A nanobody on a helical face of a lactoylglutathione lyase family enzyme

The surface this nanobody covers is mostly helical and rich in alanine, with a few acidic and polar side chains around it. It belongs to a catechol 2,3-dioxygenase-like lactoylglutathione lyase family enzyme from Pseudomonadota. All structures and binding outcomes here are computed rather than measured, with designs ranked by how a model scores their interface.

Target sequence: MLHHISFAVTDLARSIAFYDAVMAPLGFRRVWSHDSGAGYGIEDDNESFAIKQRELVQISPSGFHLAFAAPTQDAVVAFHAAALAQGGSDKGAPGLRPDYGDAYFAAFVLDPDGYWIEAVINGR

Starting nanobody: EVQLVESGGGLVQPGGSLRLSCAASGFTSSTLLLGWFRQAPGQEREFVAAIIDVDDKLDYSDSAEGRFTISRDNAKNTVYLQMNSLKPEDTGVYFCARLLFDEGGRYEFVWGQGTQVTVSS

Here is the predicted structure of the unmutated complex.
């Protein structure tokens, strides 16, 4: 369905440190990097998520967030802890979200540029 | 190598209390999280409570909040889970966990062997 998503970031080194840490527990790794960007995914040179250095970053003021798939509840908990350790901000501790489904377990953070991101395992 | 040993499990009546302890030894890496997970028979392991080591923030699952309290004693290298108002649904094996994040960018949970908690009349 989605091939990839790209975020503009103001400080690439900071964002690489953040996404290396939060992507690892989800089973993703940095699959390429250059002076102006980095990509995350499973296979070399084949990213599903990218960050790219820009001087100006504009984030939608409401309603935007990106959810990453997690393989287990453990991975969601680790995602949240890693994000807080790497300069993210807490926006929802790991937990069930019954309004989204009985098996929906998720955590929410802001990344260093203020993007809302989520890790989720949904029993489906 | 990090080794974790849980204690304090047992059989208790509904409404009762237990205090779990987890002693750790052999630290060689940075700890991001100290916590407790549990697993009922036939179920996947589920999050109960954690201390985020960077800021000492406390996280609780919805089922634990208000009834359980996580704490630590750094001098004894021990993390505790005080469980009050216990329910039959709390029955399971309780695992102590530490999340390590090393300088190579790898994350790893280290788990104890678990301690059985049984809540029944």
């Amino acid at each position: 369905m989605l091939h990839h998503i790209s975020f503009a970031v103001t400080d690439l080194a900071r964002s690489i440190a953040f996404y290396d840490a939060v992507m690892a527990p989800l089973g993703f790794r940095r699959v390429w990097s250059h002076d102006s960007g980095a990509g995350y995914g499973i296979e070399d040179d084949n990213e599903s998520f990218a960050i790219k250095q820009r001087e100006l970053v504009q984030i939608s003021p409401s309603g935007f967030h990106l959810a990453f798939a997690a393989p287990t509840q453990d991975a969601v908990v680790a995602f949240h802890a890693a994000a807080l350790a790497q300069g993210g901000s807490d926006k929802g501790a790991p937990g069930l979200r019954p309004d989204y489904g009985d098996a929906y377990f998720a955590a929410f953070v802001l990344d260093p540029d203020g993007y809302w991101i989520e890790a989720v395992i949904n029993g489906r | 190598e990090v080794q974790l040993v849980e204690s304090g499990g047992g059989l208790v009546q509904p409404g009762g209390s237990l205090r779990l302890s987890c002693a750790a030894s052999g630290f060689t890496s940075s700890t991001l999280l100290l916590g407790w997970f549990r697993q009922a028979p036939g179920q996947e392991r589920e999050f109960v409570a954690a201390i985020i080591d960077v800021d000492d923030k406390l996280d609780y699952s919805d089922s634990a909040e208000g009834r359980f309290t996580i704490s630590r004693d750094n001098a004894k290298n021990t993390v505790y889970l005080q469980m009050n108002s216990l329910k039959p649904e709390d029955t399971g094996v309780y695992f102590c966990a530490r999340l390590l994040f090393d300088e190579g960018g790898r994350y790893e949970f280290v788990w104890g062997q678990g301690t059985q908690v049984t809540v029944s009349s």

One target helix presents D74, V77, A78, A81 and A82. From the nanobody's framework, F37, F47 and W111 gather around D74 and V77, and R45 forms a salt bridge with D74. The CDR loops cover the three alanines and reach across to target A24 and P25. Each design is made from the best so far, called the baseline, and compared with it.

The first design combines Y107->L and F109->R in CDR3 and is predicted to bind far worse. In the baseline, Y107 lies against target A24 and P25, and F109 against target D74 and A78. The variant cannot be placed reliably. Losing both rings probably strips away nonpolar contact, though their shares cannot be separated.

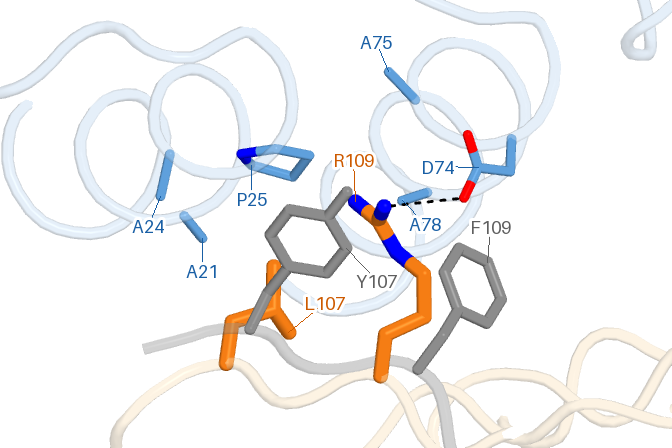
Y107->L and F109->R, with old side chains in gray, new ones in orange, and target residues including A24, P25, D74 and A78 in blue. Throughout, dashed lines are the polar contacts of just the one model drawn; some don't hold up in repeat predictions, and the text doesn't count them.

With V54->Y and F109->I, predicted affinity falls steeply. V54 in CDR2 has no stable contact to lose, whereas F109 covers target D74 and A78. The new binding mode is uncertain, so either the missing ring or the added tyrosine could be responsible.

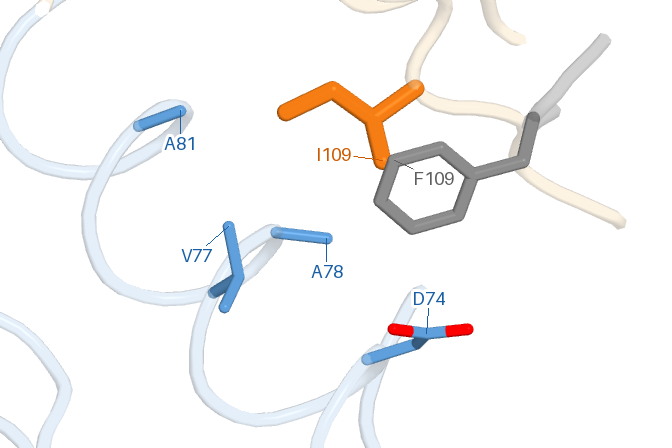
F109->I beside target D74, V77, A78 and A81.

Y107->R alone is far inferior by the score and leaves no dependable pose. Target A24 and P25 offer the tyrosine small nonpolar surfaces, which presumably suit a flat ring better than a flexible, charged chain.

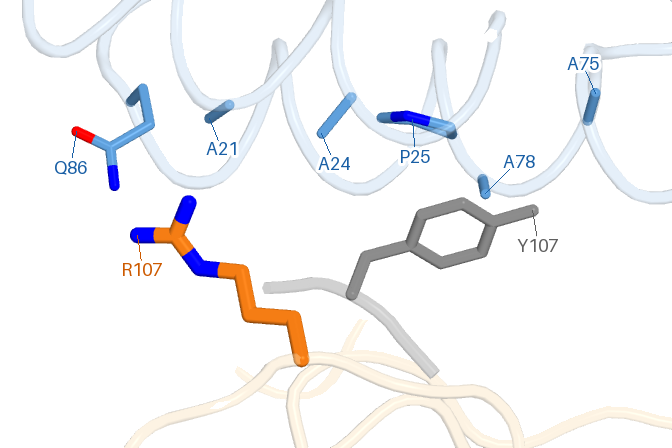
Y107->R laid onto the baseline pose, near target A21, A24, P25 and Q86.

Y107->H is predicted to bind worse, though the loss is smaller than with arginine. Histidine may partly imitate the tyrosine ring against target A24 and P25, but the modelled complex is too uncertain to show this.

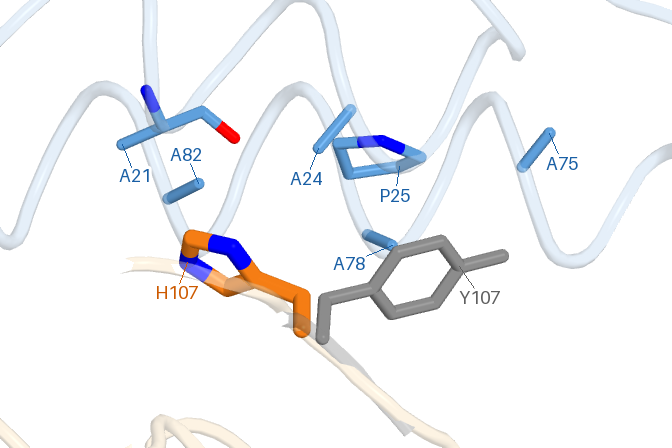
Y107->H near target A21, A24, P25 and A82.

Changing CDR3 by L99->I makes predicted affinity fall sharply. Leucine rests on target A78, and with isoleucine the nanobody has no settled position. The two are equal in size and similarly hydrophobic, which points to shape: isoleucine branches closer to the backbone.

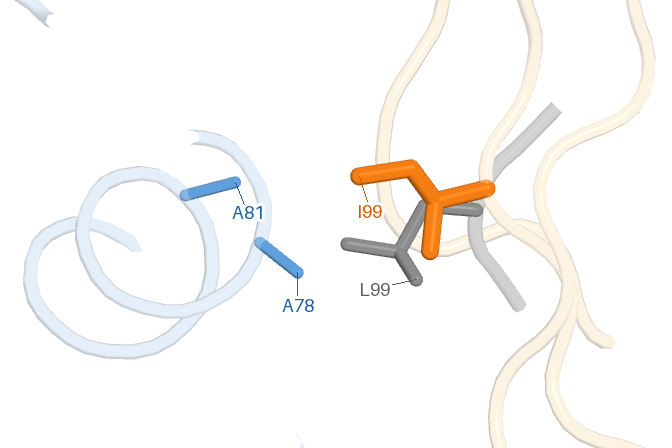
L99->I beside target A78 and A81.

The design carrying L33->V in CDR1 is predicted to bind much worse. L33 spans target V77 and A81, and the shorter valine may fail to reach them, although there is no trustworthy pose to confirm it.

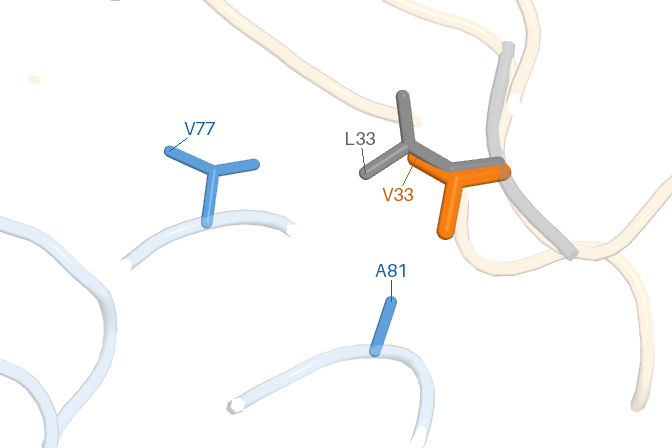
L33->V overlaid on the baseline pose, with target V77 and A81.

Together, V54->M and D59->H leave predicted affinity about level. Methionine grazes target L84, where valine had no lasting contact. Histidine settles against target A93, replacing the aspartate's faint contacts with target H80, A93 and P94. These small CDR2 adjustments are not kept.

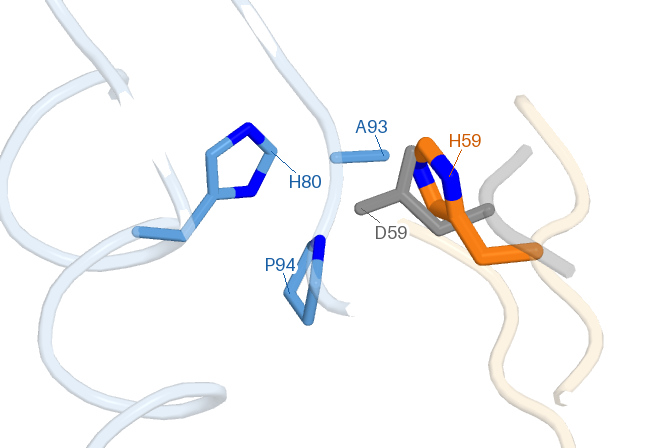
D59->H near target H80, A93 and P94.

Pairing L99->V with F109->E gives a design far inferior by the score, with no clear placement. Both original side chains meet target A78. Valine shortens one, while glutamate would put a negative charge near target D74, and either could explain the loss.

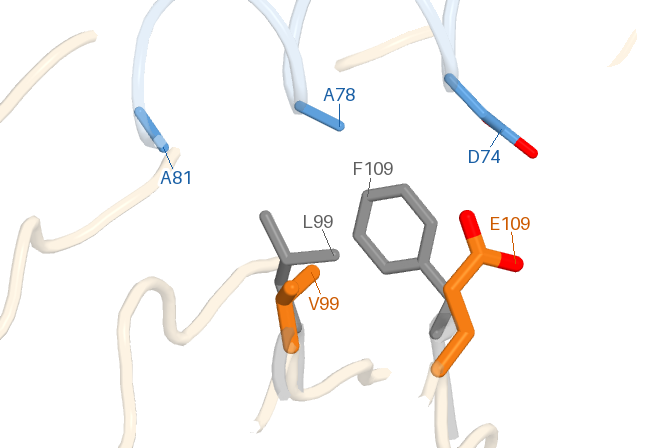
L99->V and F109->E laid onto the baseline pose, with target D74, A78 and A81.

Predicted affinity falls with I52->E and G105->N. I52 touches target A81 in the baseline, G105 has no regular partner, and the variant's contacts are unresolved. A charge against alanine could be costly, as could the loss of glycine's flexibility in CDR3.

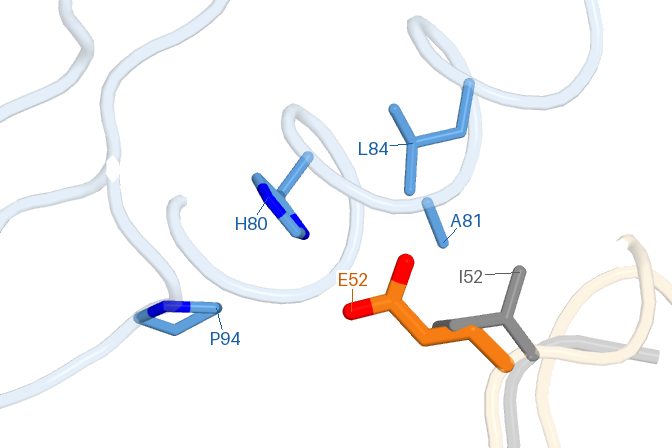
I52->E near target H80, A81, L84 and P94.

D59->E with L99->Q is predicted to bind far worse, and its pose is doubtful. The first edit keeps the charge of a residue that only skims target H80, A93 and P94. The second brings a polar amide to target A78 and seems the likelier cause, though it is not tested alone.

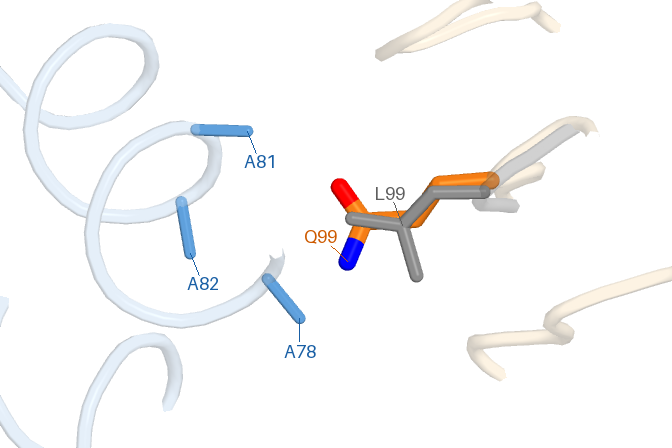
L99->Q superposed on the baseline pose, with target A78, A81 and A82.

After F109->S, predicted affinity falls a long way and no convincing complex emerges. Serine is probably too small and polar to replace the ring over target D74 and A78. This single edit shows that a change at 109 can be enough for a large loss.

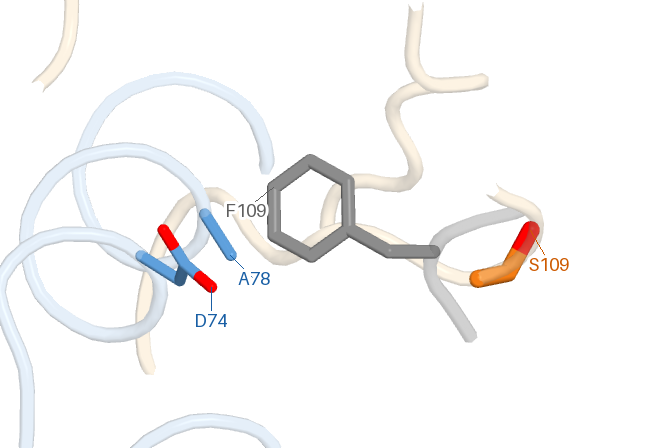
F109->S laid onto the baseline pose, with target D74 and A78.

T31->E in CDR1 is predicted to bind better. Neither side chain makes steady contact with the target, and binder I52 loses its contact with target A81, so the contacts do not explain the gain. This design becomes the baseline.

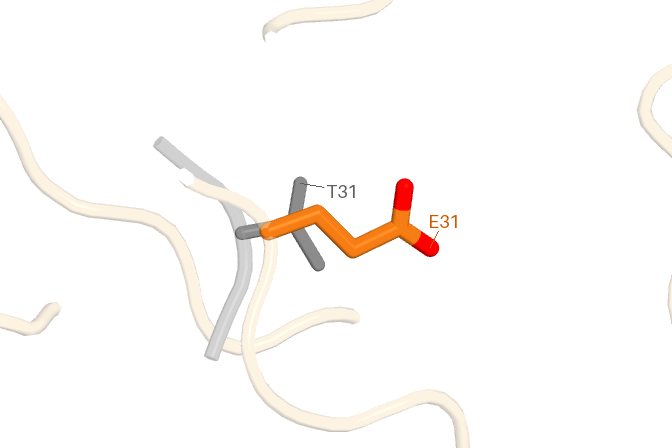
T31->E, with no target residue close enough to draw.

On that background, R106->M is far inferior by the score. The CDR3 arginine leans on target A24, while the methionine variant cannot be positioned with confidence. Since methionine is also long and can pack, the arginine's charged tip may matter, perhaps by shaping the loop.

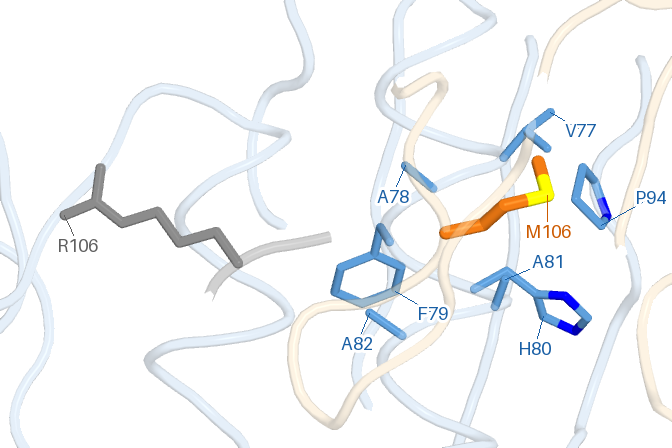
R106->M overlaid on the baseline pose, with target residues including V77, A78, H80 and A81.

With L32->I and D55->N, predicted affinity rises. Isoleucine meets target A81 and A85, just as leucine does in the current baseline, and position 55 has no stable contact before or after. A closer fit or the removal of a charge might help, but neither edit can be credited alone. Both are carried forward.

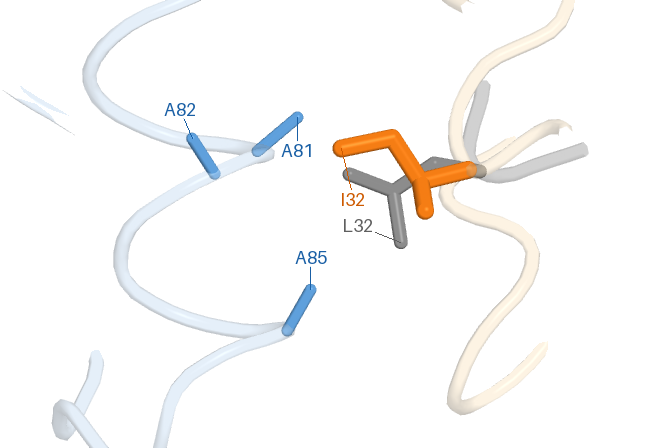
L32->I beside target A81, A82 and A85.

D59->Y is predicted to bind about as well as the baseline. Tyrosine turns glancing contacts with target H80 and A93 into real packing and hydrogen-bonds to target D90, but binder K57 loses its salt bridge to that same aspartate. Gain and loss appear to cancel, and D59 stays.

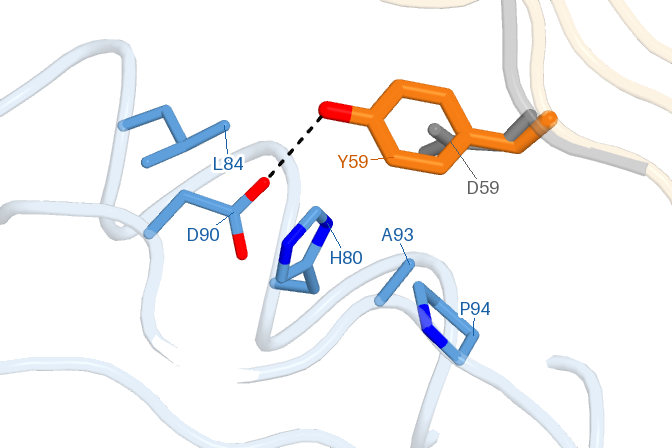
D59->Y among target H80, L84, D90, A93 and P94.

The CDR2 edit D53->I is superior by the score and joins the baseline. Neither residue consistently touches the target, so the contacts offer no explanation. An indirect effect on loop shape or charge is possible.

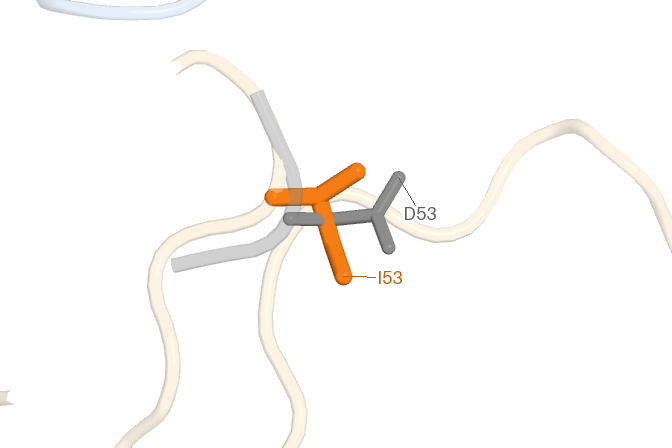
D53->I, with no target residue near enough to be shown.

Predicted affinity is essentially unchanged by I32->V. Isoleucine covers target A81, A82 and A85, whereas valine reaches only A85. Binder Y107 gains contacts with target A85 and Q86, which may compensate. The baseline keeps I32.

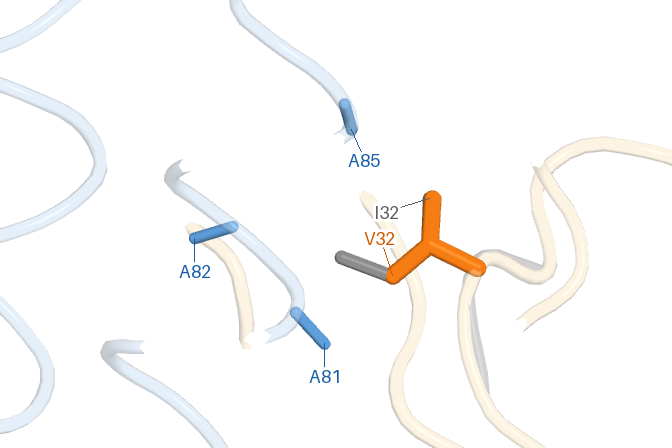
I32->V beside target A81, A82 and A85.

Combining I32->L with L33->M gives a design predicted to bind much worse. Position 32 gives up target A81 and A82 while keeping A85, and position 33 shifts from target A81 to V77. Leaving A81 without either partner may be the cost, though the edits' effects are not separated.

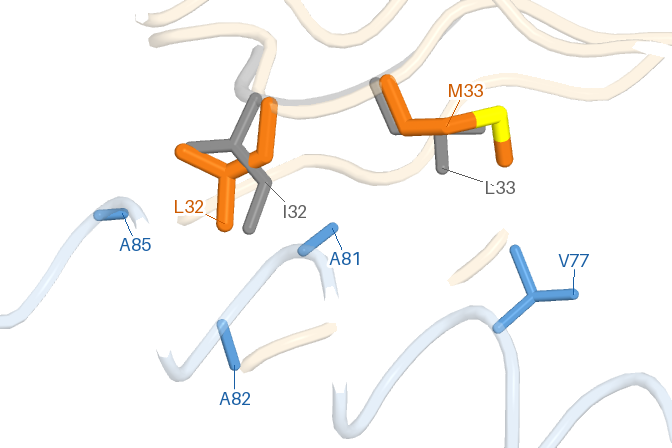
I32->L and L33->M with target V77, A81, A82 and A85.

The best design overall carries T31->E, L32->I, D53->I and D55->N. It is predicted to bind far better than the start, and its interface is modelled with confidence.

Final nanobody: EVQLVESGGGLVQPGGSLRLSCAASGFTSSEILLGWFRQAPGQEREFVAAIIIVNDKLDYSDSAEGRFTISRDNAKNTVYLQMNSLKPEDTGVYFCARLLFDEGGRYEFVWGQGTQVTVSS

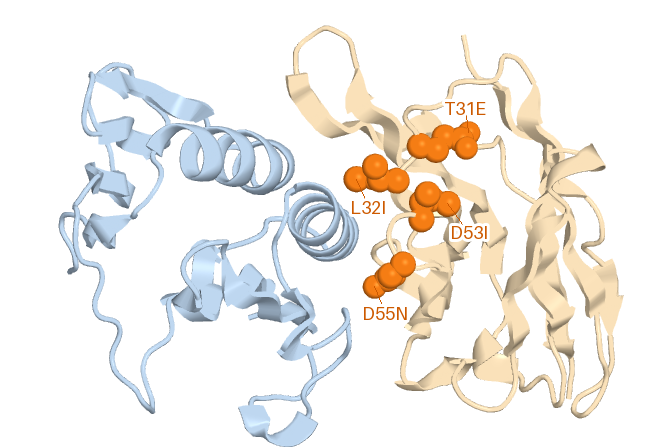
The final complex, with the target in pale blue, the binder in pale orange and the side chains that differ from the start as orange spheres.

The predictions favor a binder that covers this target's alanines with well-fitted nonpolar side chains. In the nanobody, that means leucine at 33 on target A81, leucine at 99 on target A78, and phenylalanine at 109 over target D74 and A78. Arginine is preferred at 106, against target A24. Tyrosine is preferred at 107, where in the final model it meets target A21 and A82 and hydrogen-bonds to target Q86. The framework aromatics F37, F47 and W111 and the salt bridges from binder R45 and K57 to target D74 and D90 are also part of the interface, though no edit tests them directly.

There is more latitude at binder position 32, where isoleucine and valine rank alike, and at 59, where larger side chains can be accommodated without predicted gain. The favored design also has E31, I53 and N55, none in steady contact with the target. The edits to avoid, by these predictions, are those that trade the rings at 107 and 109 for small or charged side chains, replace R106 with methionine, or shorten or reshape the leucines at 33 and 99, where even a conservative substitution carries a large cost.